# Changing a minibinder against ribosomal protein uL10

The target is large ribosomal subunit protein uL10 from *Malacoplasma penetrans*.

Target sequence: MKKIIQFKDNLSSEISEQIKSSKSFIIFEYLGLDAATITKLRKDLFKTGSKLLVLKNNILRRALEKANIKEFGDLVGPNAIVWGTEDEIAPLKEVFNLTKDNECIKIKGSYVEGTFLDAQKTMSIASLPNREGLYSMLLSCLTGPIRGVLYALKAVSETKN

Starting binder: NREERILKNKEKQLEEAIEEFREVRKKVPREIVKEITREEAEEQLEEVEKAIERTKNPLWKRILQIYKDFWEELKNL

Computed backbone of the complex, before any changes:
Amino acid sequence: MKKIIQFKDNLSSEISEQIKSSKSFIIFEYLGLDAATITKLRKDLFKTGSKLLVLKNNILRRALEKANIKEFGDLVGPNAIVWGTEDEIAPLKEVFNLTKDNECIKIKGSYVEGTFLDAQKTMSIASLPNREGLYSMLLSCLTGPIRGVLYALKAVSETKN
Amino acid sequence: NREERILKNKEKQLEEAIEEFREVRKKVPREIVKEITREEAEEQLEEVEKAIERTKNPLWKRILQIYKDFWEELKNL
């Protein structure tokens, strides 16, 4: 009993360290995906220095907690994680490409250079052709809130003569 | 190199957005600026500190630090 608990905790800690050292990672639900497709994904990911792991949600949840990552919320269904240390976009792009032919894949979100991206933003970044597009998207995550408060100030400024 | 030019340009774009904000801010009483921006500044500071901790790219980290400094300025009004 104690040895099994320690093994699961050690695995969660190891995965947490790999997540922290990654440039990006993506989590997706894969219910209904066949083994041949998963094998092809592993091969494609290997070419880009990325790695796929299929984990029980309790282990994945605990690894995310150890990495202080809270944005993925309630993970339902069978989930997998892909991360990369060499290319920030490769994990996202390879998973996104699978969604084109596999409706069963549900992207839960991603982390790119310390920024959480929800499913919609993850798909947007995965479709971009280059690194300039990546940083333009990341910048827009910063300038959006600034513009929000700017427009509120403009509205107040315009009510006074 | 090319990545450095890209990130330098993004840094400039951030600084331009911040400067545009500052020009409008001059026209609004300080207490009103504080009231409008306080909640957003607290939220953005919490998020950017997490991002700075996790960013691997030192040029992007510099951009995040500029962003953090902006919201700290507003929090300290």

Every structure and verdict here reflects how a prediction model saw the interface, and none came from an experiment.

## Helices 1 and 3 around target Y135 and L142

Trial 1, K10I/W60Y, was predicted to impair binding. Isoleucine could not keep binder K10's hydrogen bond to target S136. Binder W60, in helix 3, had lain against target Y135, L138 and L142, whereas tyrosine reached only L138 and E113. Either loss could have mattered, and the starting sequence remained the working design.

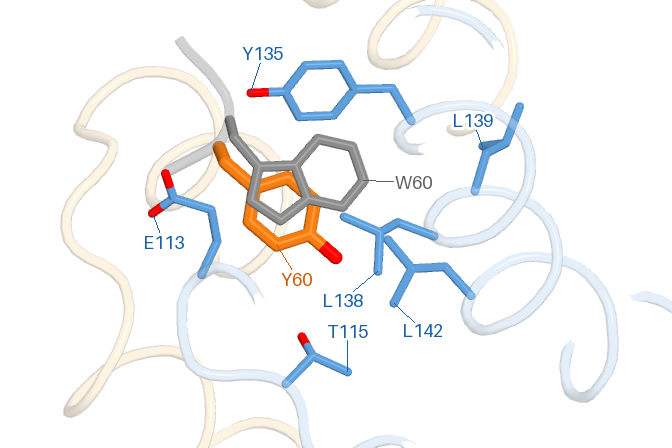
W60Y near target Y135, L138 and L142, with the old side chain gray, the new one orange and target residues blue. Each close-up shows one of several predicted models, with close polar atoms joined by dashes; the discussion ignores those that don't recur across predictions.

In trial 2, E3K/L7T/W60F, the modelled interface deteriorated. Phenylalanine kept the tryptophan's hydrophobic partners, but the charge reversal at binder position 3 removed a salt bridge to target R131. Binder T7 hydrogen-bonded to target E132 instead of packing on Y135, so helix 1's looser hold on that ring was a plausible cause.

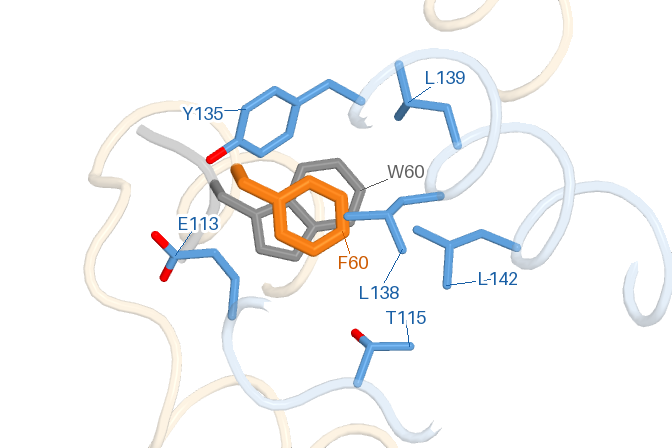
W60F among target Y135, L138, L139 and L142.

Trial 3, Y67H, left predicted binding about the same and was not kept. The smaller ring in helix 3 still rested on target L142 and I146, suggesting that tyrosine was not uniquely suited there.

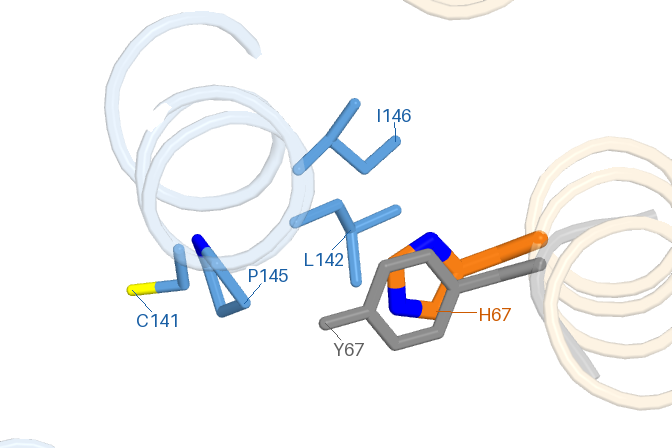
Y67H beside target L142 and I146.

## The loop and helix 2 near target Y111 to G114

Trial 4, I6M/I32E/T55A, was predicted to improve binding and became the working design. Binder M6 kept the isoleucine's contacts with target E132 and Y135. In helix 2, E32 traded packing on target V156 for a salt bridge with K160, while A55 in the following loop gave up a hydrogen bond to the target E113 backbone. The new charge pair was an appealing explanation, but no change was tested alone.

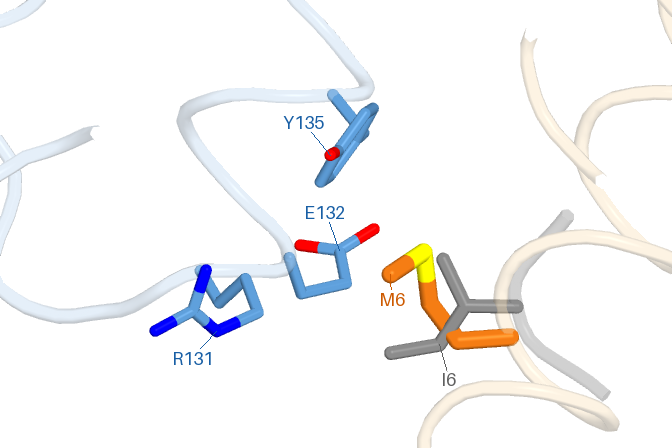
I6M next to target R131, E132 and Y135.

With A55Y in trial 5, the design was expected to be a weaker binder. Alanine had only grazed target E113 and G114. Tyrosine packed on E113, but neighbouring binder K56 lost its hydrogen bond to the target K20 backbone and its contact with K23. The bulky ring probably displaced the loop.

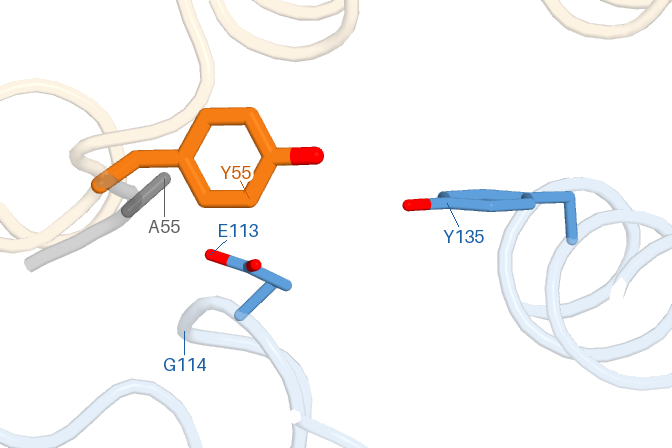
A55Y near target E113 and G114.

Trial 6, L14R/R54L/A55Y, was predicted to impair binding severely, and no reliable bound arrangement emerged. Besides repeating the unfavorable tyrosine, it put a charge at binder position 14, near hydrophobic target L139 and I146. It also removed binder R54, which had hydrogen-bonded to target Y111 and the backbone of A67 and N68.

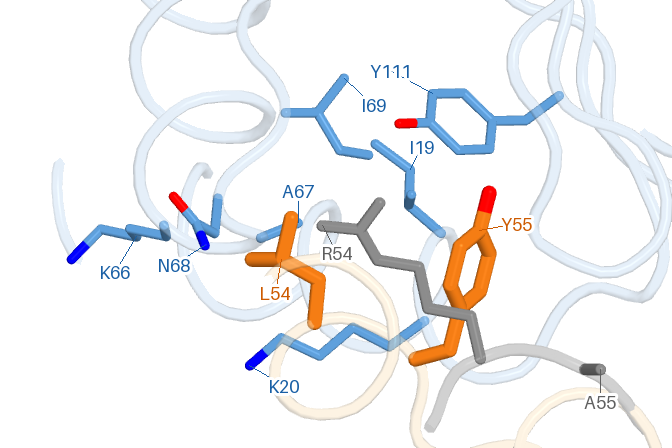
R54L and A55Y, laid onto the earlier design's pose, near target A67, N68 and Y111.

Trial 7 changed that arginine alone, as R54V, and the modelled interface deteriorated. From the end of helix 2, valine touched only target G114. Short and nonpolar, it could replace neither the arginine's reach nor its hydrogen bonds, which likely explained the decline.

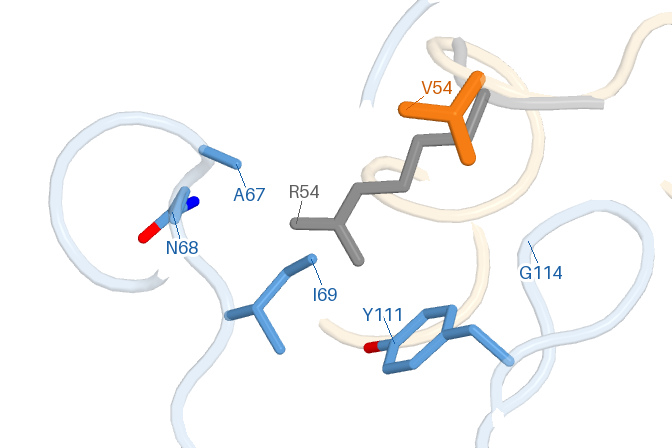
R54V with target A67, N68, Y111 and G114.

## Along the target helices from R131 to K160

Trial 8, F21W/N57F/Y67I, was expected to give a much weaker binder, and the model could not place it with confidence. Binder F21 had fitted against target V149, L150 and L153, N57 had made a backbone hydrogen bond to target E113, and Y67 had covered target L142 and I146. Crowding or a distorted loop was possible, but the causes could not be separated.

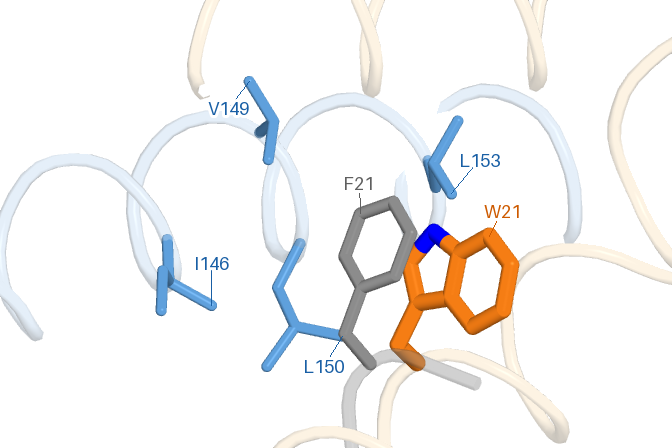
F21W, laid onto the earlier design's pose, beside target V149, L150 and L153.

Predicted binding held steady with E3L in trial 9, and the change was not adopted. In the working design, binder E3 merely packed against target R131, with no salt bridge, and leucine did the same. This tip of helix 1 seemed not to need its charge.

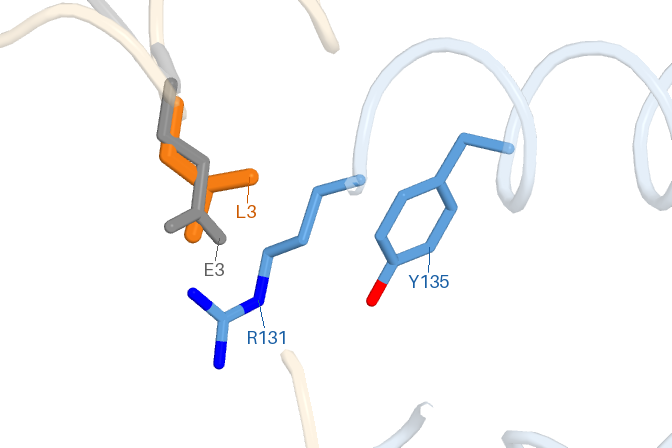
E3L near target R131 and Y135.

The modelled interface deteriorated sharply in trial 10, V24E/K50T/W60L. Binder E24 kept the valine's neighbours but brought a carboxylate against target L150 and L153, while T50 lost a marginal contact with target N68. Leucine at binder position 60 no longer reached target Y135, L138 or L142. Both the misplaced charge and the lost hydrophobic cover were likely costs.

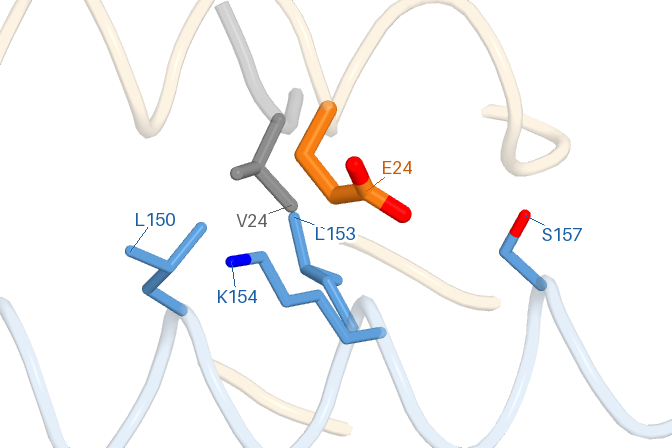
V24E against target L150, L153 and K154.

Trial 11, E32P/V33P, was predicted to impair binding greatly and yielded no trustworthy complex. Binder E32 had paired with target K160, and V33 had brushed target L153. Proline has neither a charge nor a backbone hydrogen-bond donor, so the pair removed the salt bridge and may have distorted the start of helix 2.

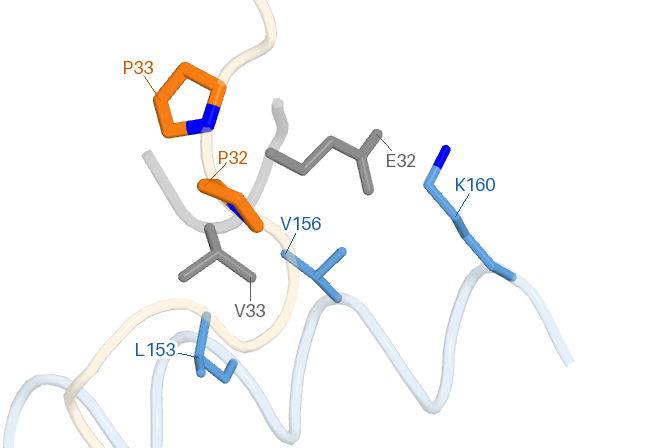
E32P and V33P, laid onto the earlier design's pose, near target L153, V156 and K160.

Trial 12, A17L/A51V, was expected to give a stronger binder and became the working design. In helix 1, alanine had scarcely reached target T143 and I146, whereas leucine packed on both and on R147. Binder V51 stayed against target G114, as alanine had. Filling the space at position 17 was the likelier benefit, although it was not isolated.

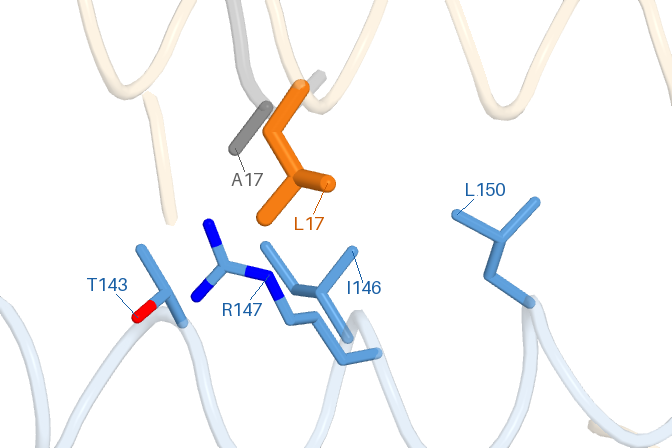
A17L facing target T143, I146 and R147.

In trial 13, L17Y/A55V, the modelled interface deteriorated badly. Binder Y17 retained target T143 and R147 but lost hydrophobic I146, and V55 made only a glancing contact with target E113. The ring may have fitted less well than leucine, or the branched valine may have strained the loop.

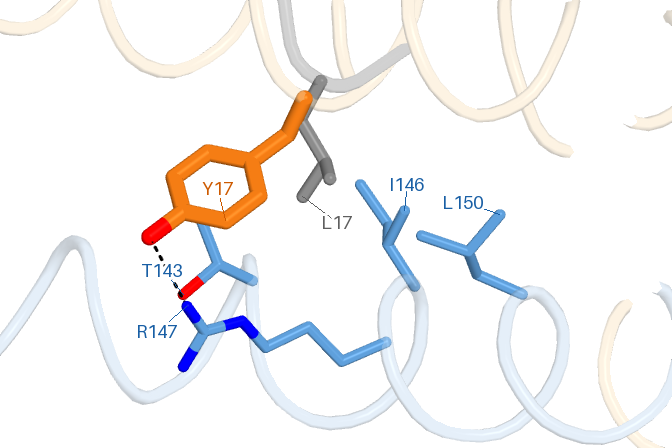
L17Y with target T143, I146 and R147.

Trial 14, V24Y/K27Y/W71L, was expected to produce a far weaker binder, with no dependable docking. Binder V24 had nestled against target L150, L153 and K154, while K27 had only skimmed target S157. Binder W71 had spanned target P145, I146 and V149. Extra bulk in helix 1 and a smaller side chain in helix 3 could each have spoiled the fit.

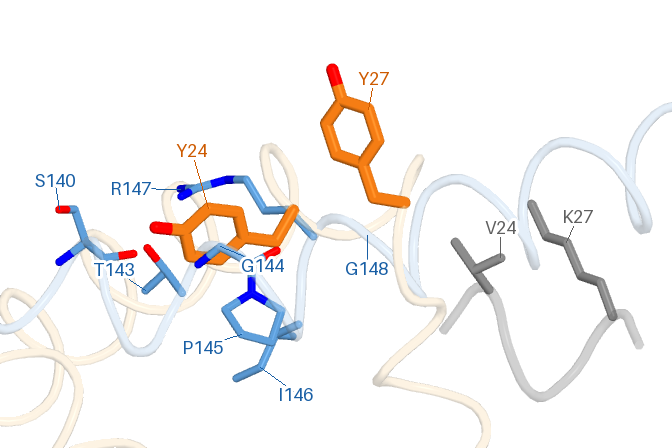
V24Y and K27Y, laid onto the earlier design's pose, with target residues including P145, I146 and R147.

## Helix 2 and the flanking helices

Trial 15, I36L/E40L/R54W, was predicted to impair binding. Both new leucines made only faint contact, where binder I36 had packed on target L153 and V156, and E40 on target V149. Binder W54 spread over target I19, K20, A67, I69 and G114 but lost the hydrogen bonds to N68 and Y111. Its broader footprint apparently did not offset these losses.

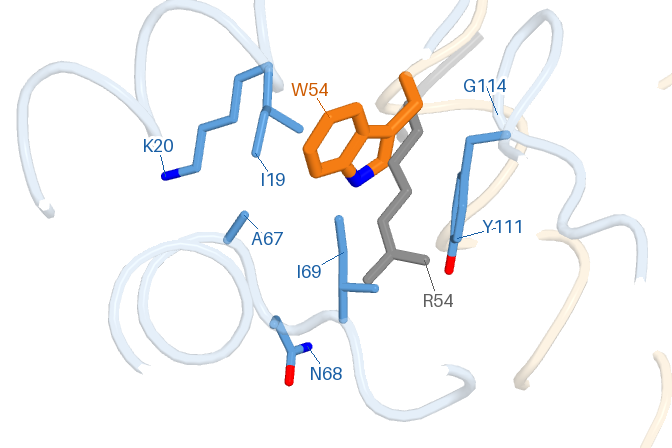
R54W among target I19, K20, A67, I69 and G114.

With K10A/A55T/Y67F in trial 16, the modelled interface deteriorated steeply. Binder A10 gave up the lysine's salt bridge to target E132 and hydrogen bond to S136. Binder T55 hydrogen-bonded to target E113, though W60 lost its packing there, and F67 added contacts with target L139 and T143. This mixture of gains and losses did not identify a cause.

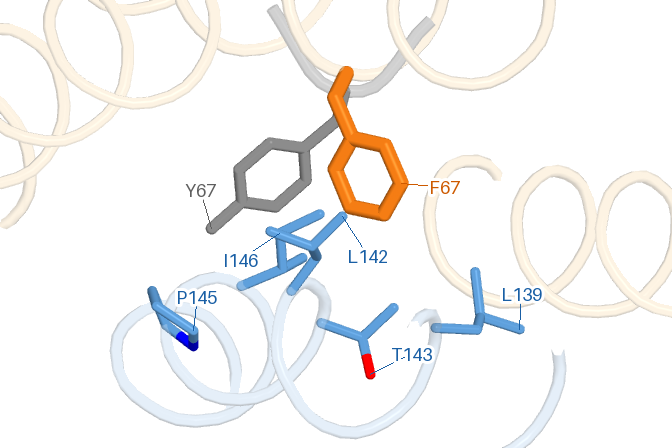
Y67F beside target L139, L142, T143 and I146.

Trial 17, Y67M, made little difference to predicted binding, so tyrosine stayed. Methionine kept target L142 but lost I146. Together with the histidine result, this suggested that binder position 67 tolerated some variety.

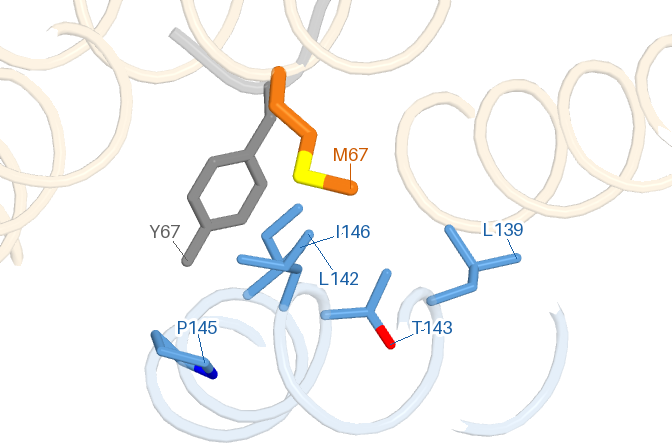
Y67M near target L142 and I146.

Trial 18, L17V/R54K, was expected to give a weaker binder. Binder V17 touched the same target residues as leucine, with less bulk. Binder K54 kept the positive charge and packed on target I69, Y111 and G114, but made neither the N68 nor the Y111 hydrogen bond. That hinted that arginine offered more than charge, though the valine could have shared the blame.

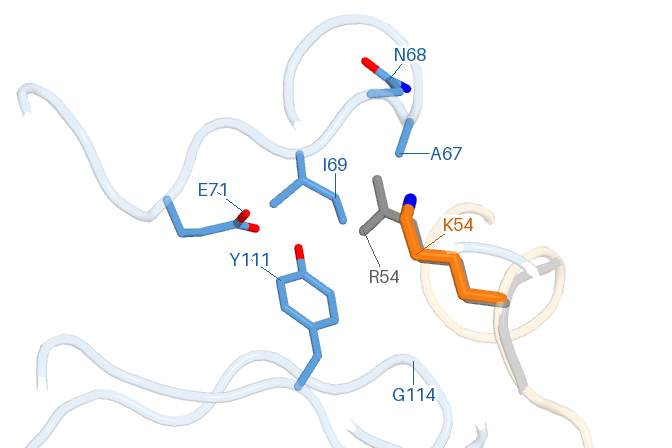
R54K with target N68, I69, Y111 and G114.

Trial 19, K10A alone, was predicted to improve binding and was kept. The lysine's links to target E132 and S136 disappeared, and alanine settled against target Y135. Binder Q13 now hydrogen-bonded to S136, while binder M6 and L14 gained packing on target R131 and L139, respectively. The small side chain may have let helix 1 seat better. Trial 16's decline therefore probably came from its other changes or from the combination.

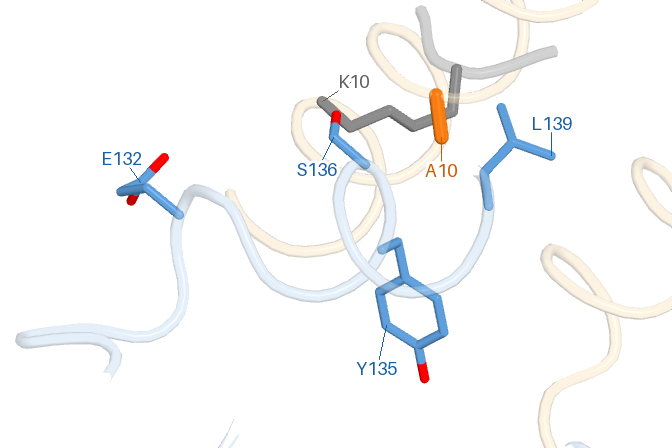
K10A near target E132, Y135, S136 and L139.

## What the predictions favor

The best design carried I6M/K10A/A17L/I32E/A51V/T55A. It had a confidently modelled interface and was expected to be a much stronger binder than the starting sequence.

Final binder: NREERMLKNAEKQLEELIEEFREVRKKVPREEVKEITREEAEEQLEEVEKVIERAKNPLWKRILQIYKDFWEELKNL

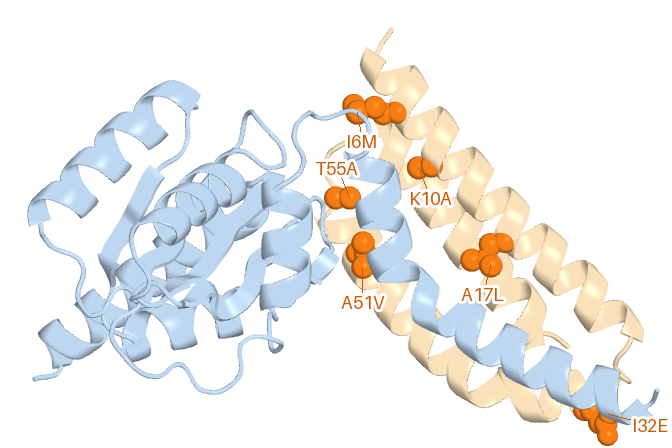
The final complex, with the target pale blue, the binder pale orange and side chains that differ from the start as orange spheres.

The predictions favored well-fitted hydrophobic cover along the target surface from Y135 to V156. Binder L17, F21, V24 and I36 supplied it alongside the large rings of W60 and W71, although most of this evidence came from combined changes. Alanine suited binder position 10 better than lysine, despite the lysine's polar bonds, while positions 3 and 67 accepted some substitutions.

At the edges, the predictions favored arginine at binder position 54, hydrogen-bonding to target Y111 and the N68 backbone, and a small residue at 55, beside the loop's backbone bonds to target E113. Binder E20 and E32 complemented target K154 and K160. The changes to avoid were bulk at binder position 55 and loss of R54, and probably also a smaller residue at 60 or 71, charge or large rings at 24, and prolines at the start of helix 2.